The target was the anti-sigma F factor antagonist from Eubacteriales, a member of a protein family that helps regulate bacterial sporulation. The site lay where an exposed strand ran beside a helix, and the binder was a nanobody.

Target sequence: MHVKFQMTDDILIASVFGELDHHSAAAVRDEIDQTMEAFQCRHLILDFEKVTFMDSSGIGVVLGRYNKVTRKDGRIFLAGCSEFVEKILYMAGVFSLVDRQKNVQDALCLLKGQRQMQMEVSASGE

Starting nanobody: DVQLVESGGGLVQPGGSLRLSCAASGFTSSIYSMGWFRQAPGKEREFIGAITLERGTEFYAVSEWGRFTISRDNSKNTLYLQMNSLRPEDTAVYYCAASDLRYTYKEEDYKYWGQGTLVTVSS

A model of the two together, with the target as the first chain:
């Protein structure tokens, strides 16, 4: 299990590989938090395309990041969840709080499109 | 003393692939990450990505969108940049760099630099 990070502007993409369970959850949480802090990212995309298993510890990682990101007025997306992972997160009620997207690119387009619209409104609202 | 030497640059056609190498020597225990930057003609040097030496955690600027992969061979003390689906816009001098910080994309946080290797993507 490991995490790869991609960043643009103040958006962090965390791609998680393997099993997100009680053996791995603390390390994943810590790396995401340290990376968000170091790069001063406000928004988070959790890329779960390569997550093969998840338990309640993994759910805790998602909900913990939701709380941290929203406290700072950021947005969080889940992207690329498998059918299995989606079922687990759905049964835990995660999707009532955390938006999901088919893939990372769709989540990025929403975040970047929202900023472009905000910039255009500011310029036109002279 | 820390020395970084890039190699593997050259002329490649659009759509092609190229792997850059960075031979590192003289590393002290205070070096925590290595990364790649590039500078196209007339542009500022830009961050491509980096890898932490302790855990091998990879960080990338999104603009490359999965076309570039950083890896490291600890036995040879060598950092690699695999570049795929190359475009004329990727033409630049590519630099290897090392930092005493684990997590940074800022040019000023990289204390040690190689000389650069030129990559030209053209028909």
């Amino acid at each position: 299990m490991h995490v790869k990070f991609q960043m643009t502007d103040d958006i962090l993409i965390a791609s998680v590989f393997g099993e997100l369970d009680h053996h791995s959850a603390a390390a994943v949480r810590d790396e995401i938090d340290q990376t968000m802090e170091a790069f001063q990212c406000r928004h988070l995309i959790l890329d779960f395309e390569k997550v093969t298993f998840m338990d309640s510890s993994g759910i805790g990682v998602v909900l913990g990041r939701y709380n941290k990101v929203t406290r700072k007025d950021g947005r969080i997306f889940l992207a690329g969840c498998s059918e299995f992972v989606e079922k687990i997160l759905y049964m835990a009620g995660v999707f009532s709080l955390v938006d999901r997207q088919k893939n990372v690119q769709d989540a990025l387009c929403l975040l970047k499109g929202q900023r472009q619209m905000q910039m255009e409104v500011s310029a036109s609202g002279e | 003393d820390v020395q970084l030497v890039e190699s593997g640059g050259g002329l490649v056609q659009p759509g092609g692939s190229l792997r850059l190498s960075c031979a590192a020597s003289g590393f002290t225990s205070s070096i925590y990450s290595m990364g790649w930057f590039r500078q196209a003609p007339g542009k500022e040097r830009e961050f491509i990505g980096a890898i932490t030496l302790e855990r091998g955690t990879e960080f990338y600027a999104v603009s490359e969108w999965g076309r570039f992969t950083i890896s490291r061979d600890n036995s040879k003390n060598t950092l690699y940049l695999q570049m795929n689906s190359l475009r004329p816009e990727d033409t630049a001098v590519y630099y290897c760099a090392a930092s005493d910080l684990r997590y940074t994309y800022k040019e000023e946080d990289y204390k040690y630099w190689g000389q650069g290797t030129l990559v030209t993507v053209s028909s």

Every structure and verdict on binding here came from computation rather than experiment. Residues are numbered sequentially along each chain, not by an antibody scheme.

At the start, binder E58, Y60 and V62 made backbone hydrogen bonds to F5 and M7 of the target strand. Binder F59, in CDR2, lay between that strand and the helix, against target F5, M7, T35 and F39. From CDR3, Y103 and Y105 reached target F39, while framework W65 rested on target V104, Q105 and L108. Each step mutated the running best and was compared with it.

## Step 1: T57F

T57F, in CDR2, was inferior to the start by the score. The threonine had rested against target F5 and hydrogen-bonded to target E31. Phenylalanine has no hydroxyl for that bond and needs more room, either of which may have mattered, but its position could not be predicted reliably. T57 stayed.

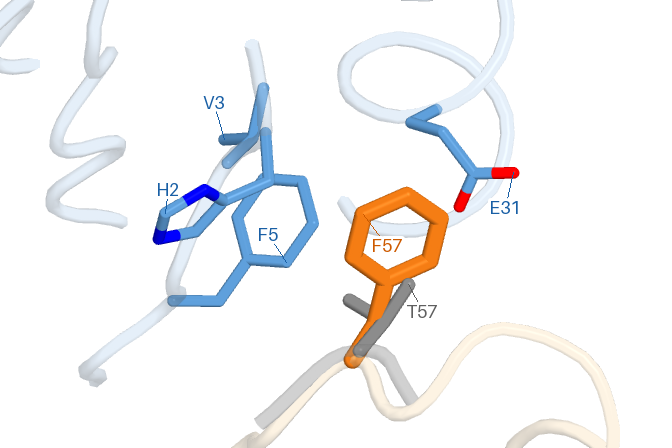
Binder T57F near target H2, V3, F5 and E31, with the old side chain gray, the new one orange and target residues blue. Throughout, dashed lines are the polar contacts of just the one model drawn; the text goes by what most predictions agree on, which may be fewer bonds.

## Step 2: Y105N

With Y105N in CDR3, the design was far more likely to bind, by the model, and became the running best. Both side chains touched target F39, while binder F59 lost contact with target T35 and binder W65 with target Q105. These contacts did not explain the gain, though a smaller residue may have fitted more easily beside F39.

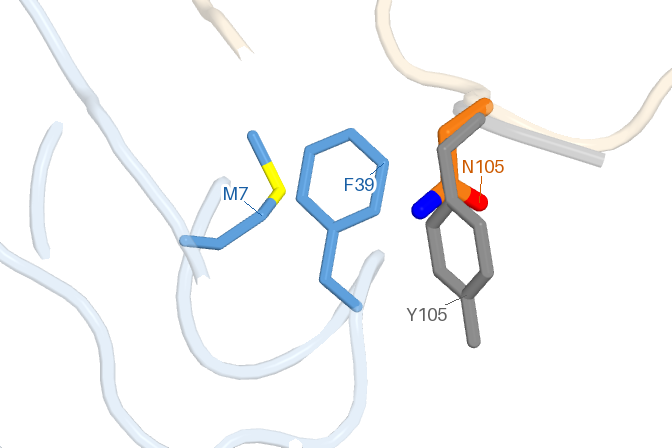
Binder Y105N with target M7 and F39.

## Step 3: E58S

The CDR2 mutation E58S was expected to give a much weaker binder and was discarded. Serine preserved the backbone hydrogen bond to target F5 but lost the glutamate's salt bridge and packing with target K4. Binder Y60 picked up a contact with K4, apparently a poor substitute for an opposite charge.

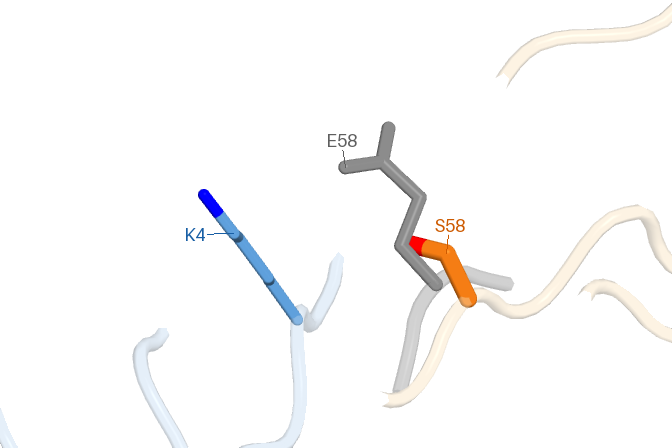
Binder E58S with target K4.

## Step 4: K111A

K111A, in CDR3, left the design about level by the score. Neither lysine nor alanine had a lasting contact with the target, which suggested that this side chain mattered little to the interface. The running best kept K111.

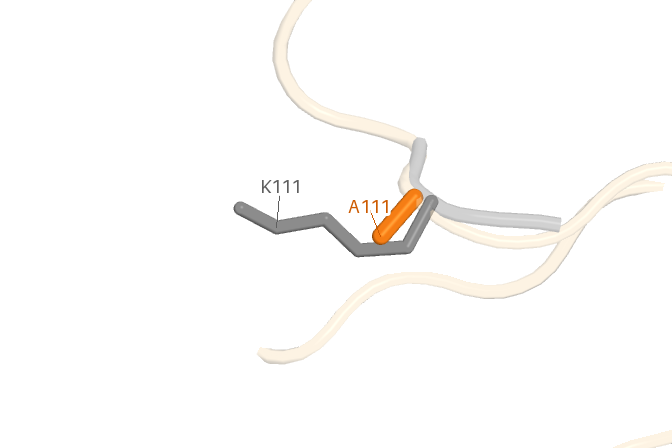
Binder K111A, with no target residue near enough to draw.

## Step 5: F59W

F59W made the nanobody less likely to bind, by the model, and was dropped. Tryptophan touched the same target residues as phenylalanine: F5, M7 and F39. Binder Y103 even gained a hydrogen bond to target E31 and a contact with target A38. The contacts gave no clear cause, but the larger ring may have fitted less well between strand and helix.

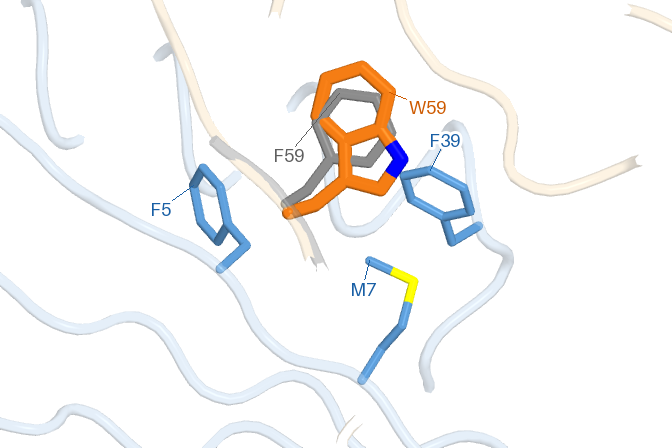
Binder F59W among target F5, M7 and F39.

## Step 6: Y103D and N105D

Together, Y103D and N105D were inferior by the score, and neither was kept. Binder Y103 had lain against target Q34 and F39; D103 hydrogen-bonded to Q34 and touched A38 and F39. D105 retained the contact with F39. Elsewhere, binder F59 regained target T35, and binder R102 formed a hydrogen bond to target Q34.

Placing two carboxylates against a nonpolar ring, with acidic target E31 nearby, plausibly cost more than the new bonds returned. The share due to each mutation was unknown.

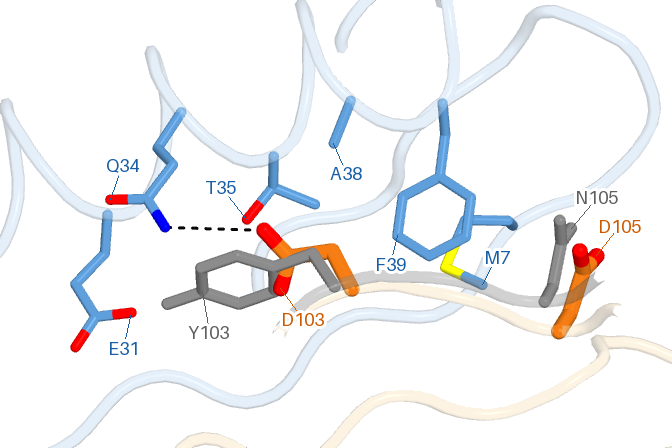
Binder Y103D and N105D with target M7, E31, Q34, T35, A38 and F39.

## Step 7: E54D and Y103F

A stronger binder was expected from E54D in CDR2 combined with Y103F, and both entered the running best. Position 54 had no stable target contact before or after. F103 lay against target Q34 and F39, as the tyrosine had.

The visible change was next door, where binder R102 gained a salt bridge with target E31 and a hydrogen bond to target Q34. Removing the hydroxyl may have given the arginine better access to the helix, but neither mutation was tested alone.

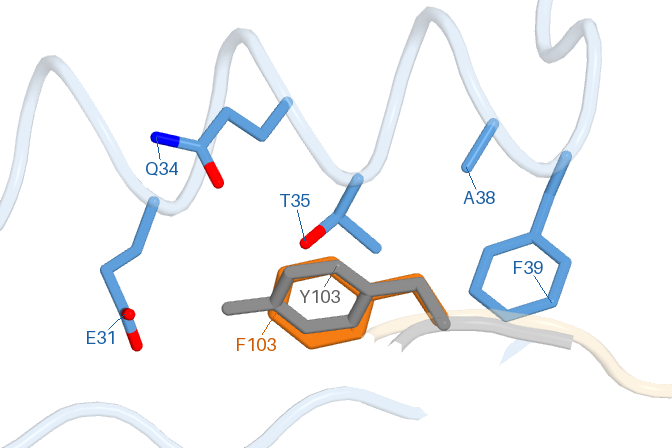
Binder Y103F with target E31, Q34, T35, A38 and F39.

## Step 8: R102W

By the score, R102W in CDR3 was far inferior, so the arginine stayed. The salt bridge to target E31 and the hydrogen bond to target Q34 both disappeared, leaving a tryptophan that only grazed Q34. This polar part of the helix seemed to suit arginine's long reach and charged, hydrogen-donating tip.

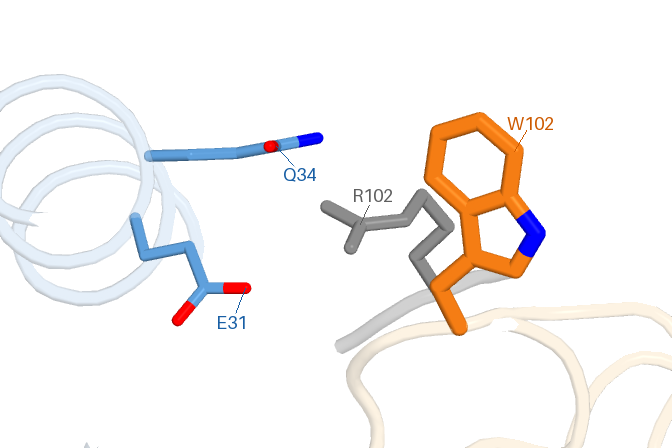
Binder R102W with target E31 and Q34.

## Step 9: R55G and F103K

The design carrying R55G in CDR2 and F103K was about as likely to bind as the running best, by the model, and was not adopted. Glycine removed a salt bridge from binder R55 to target E31, and binder T57 lost its hydrogen bond to the same residue. K103 gave up the contact with target Q34 but kept F39, formed its own salt bridge to E31, and both touched and hydrogen-bonded to T35. Gains and losses may have cancelled, so the tie did not show that either mutation was harmless alone.

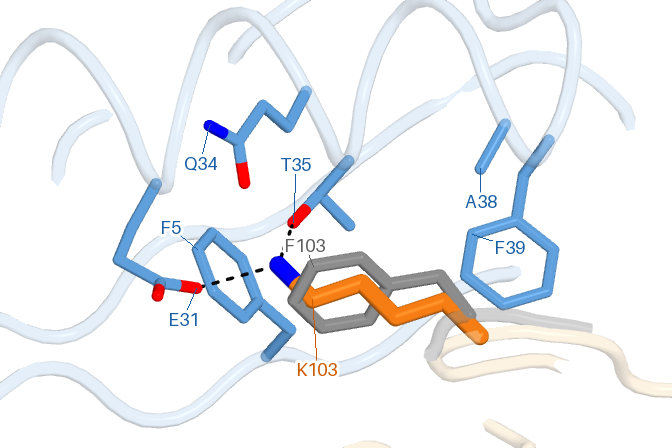
Binder F103K with target F5, E31, Q34, T35, A38 and F39.

## Step 10: L101I and E107A

The CDR3 pair L101I and E107A proved superior by the score and was carried forward. Neither position held a steady contact with the target in either form, so the contacts offered no explanation. An effect on the shape of the loop was one possibility.

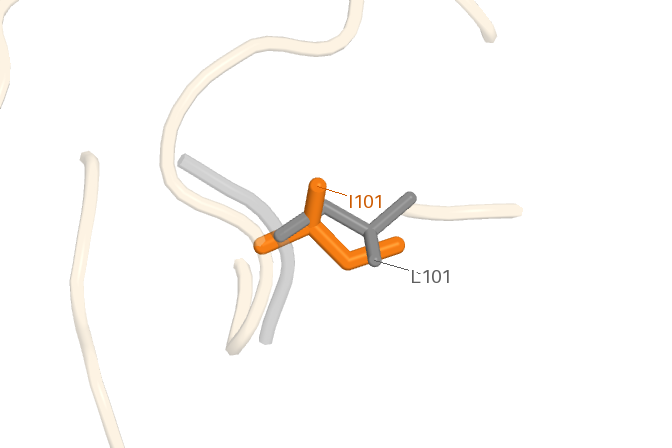
Binder L101I, with no target residue near enough to draw.

## Step 11: Y32K and N105S

Y32K in CDR1, together with N105S, made binding more likely, by the model, and gave a new running best. Position 32 made no lasting target contact either way. S105 only brushed target F39, where asparagine had packed against it. Binder V62 gained a contact with target Q6, and binder W65 lost one with target V104. The result fitted the idea that less bulk suited position 105, although Y32K could also have been responsible.

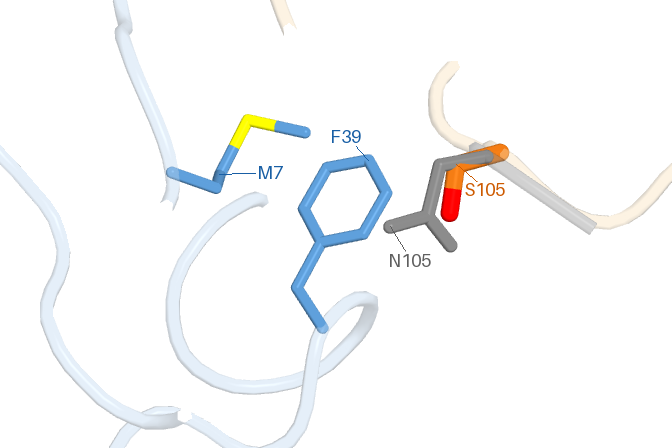
Binder N105S with target M7 and F39.

## Step 12: E58Y

E58Y was expected to yield a weaker binder and was set aside. Like serine earlier, tyrosine kept the backbone bond to target F5 but lost the salt bridge and packing with target K4. Binder Y60 gained contacts with target K4 and Q6. A small and a large neutral residue had now both fallen short, pointing to charge as the glutamate's likely contribution.

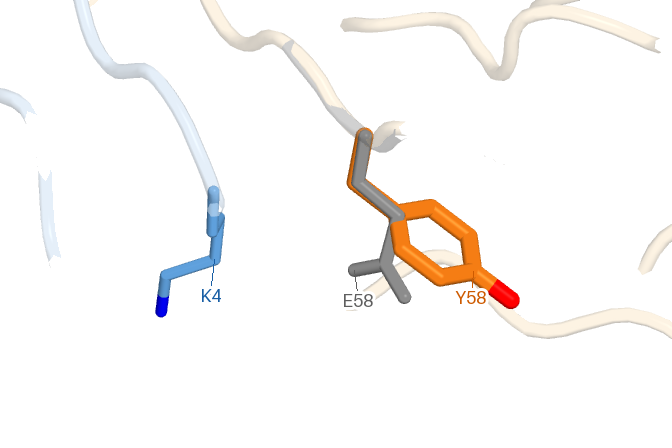
Binder E58Y with target K4.

## Step 13: F103Y and S105D

Combining F103Y with S105D gave a design inferior by the score, and the running best stood. Y103 kept the contacts with target Q34 and F39, adding one with A38 and a hydrogen bond to E31. D105 pressed against target F39, which serine had hardly reached. A charge beside that ring may have been costly, or the hydroxyl may have competed with binder R102 for target E31; the pair could not separate these ideas.

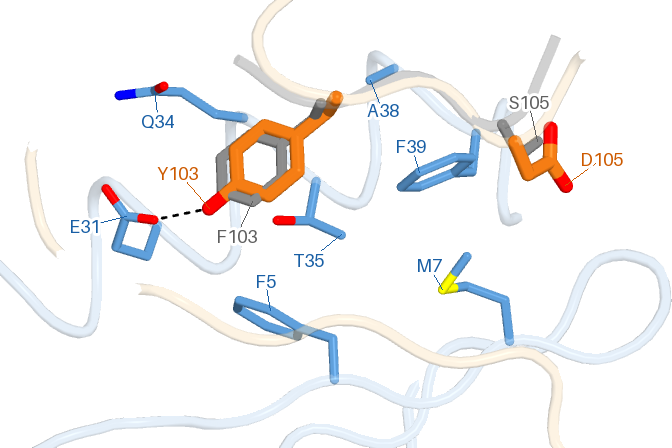
Binder F103Y and S105D with target F5, M7, E31, Q34, T35, A38 and F39.

## Step 14: F59M and R102K

With F59M and R102K, the nanobody was far less likely to bind, by the model, and both were rejected. F59 had touched target M7 and F39, whereas methionine touched F5 and F39. K102 kept a positive charge yet lost the salt bridge to target E31 and the hydrogen bond to Q34, which it merely skimmed. Lysine lacks arginine's broad guanidinium group and perhaps could not span both partners, though losing the ring at 59 may also have hurt.

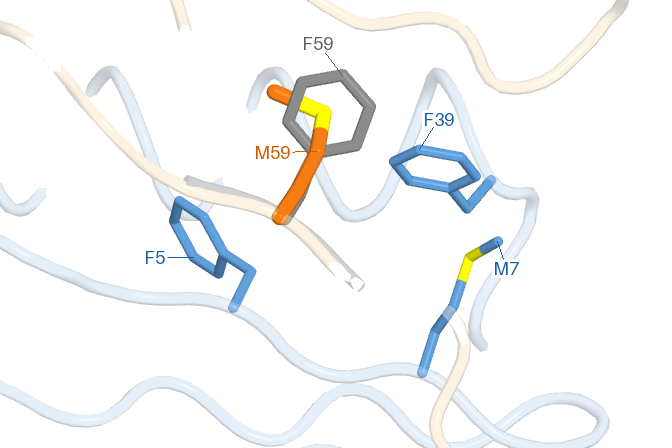
Binder F59M with target F5, M7 and F39.

## Step 15: T104P and S105D

T104P and S105D, both in CDR3, were expected to make a much weaker binder and were not retained. Proline lost the threonine's faint contact with target F39, while aspartate again lay against that ring. Binder W65 gained a contact with target I13, and binder F103 with target A38. Proline restricts the backbone and may have distorted the loop, adding to any cost of the aspartate.

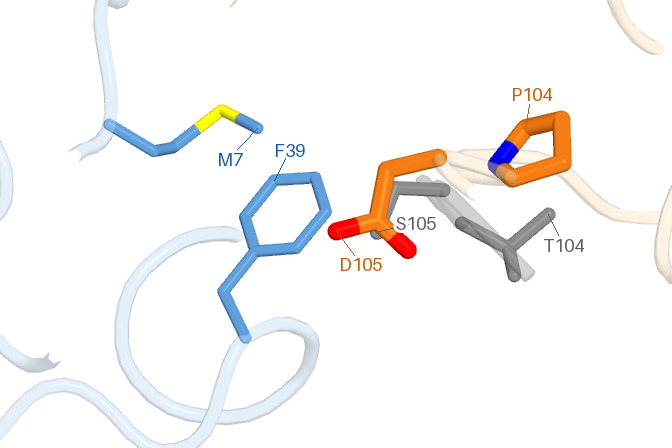
Binder T104P and S105D with target M7 and F39.

## The overall best

The best design came from step 11 and was far superior to the start by the score. It carried Y32K, E54D, L101I, Y103F, Y105S and E107A, and its interface was predicted with confidence.

Final nanobody: DVQLVESGGGLVQPGGSLRLSCAASGFTSSIKSMGWFRQAPGKEREFIGAITLDRGTEFYAVSEWGRFTISRDNSKNTLYLQMNSLRPEDTAVYYCAASDIRFTSKAEDYKYWGQGTLVTVSS

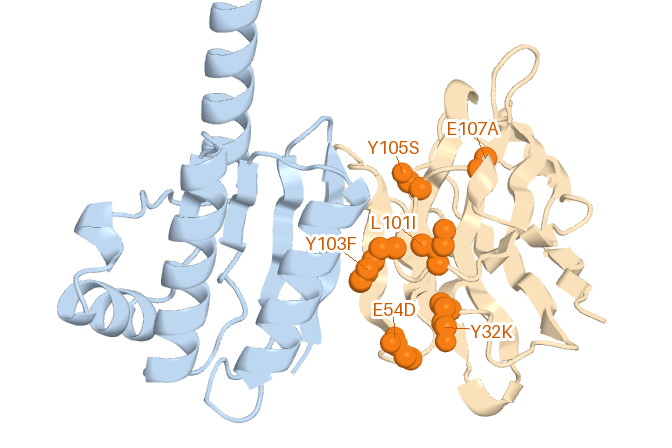
The final complex, with the target pale blue, the binder pale orange and side chains that differ from the start as orange spheres.

## What this target wanted

Along the target strand, the predictions favored backbone pairing from binder E58, Y60 and V62 to target F5 and M7, with a glutamate at 58 to meet target K4. They preferred the small, hydroxyl-bearing threonine at binder 57 and phenylalanine at 59, against nonpolar target M7 and F39.

On the helix, they favored arginine at binder 102 to engage target E31 and Q34, and phenylalanine at 103 against target Q34 and F39, although lysine at 103 was tolerated alongside R55G. At binder 105, a small neutral residue did best.

The predictions disfavored larger rings at binder 57 and 59, tyrosine at 105, a neutral residue at 58, and replacing R102. Aspartate at 103 or 105 and proline at 104 also looked worth avoiding, though they were tested only in pairs. Several inferior designs gained contacts, so matching the target's local chemistry appeared to matter more than touching more of it.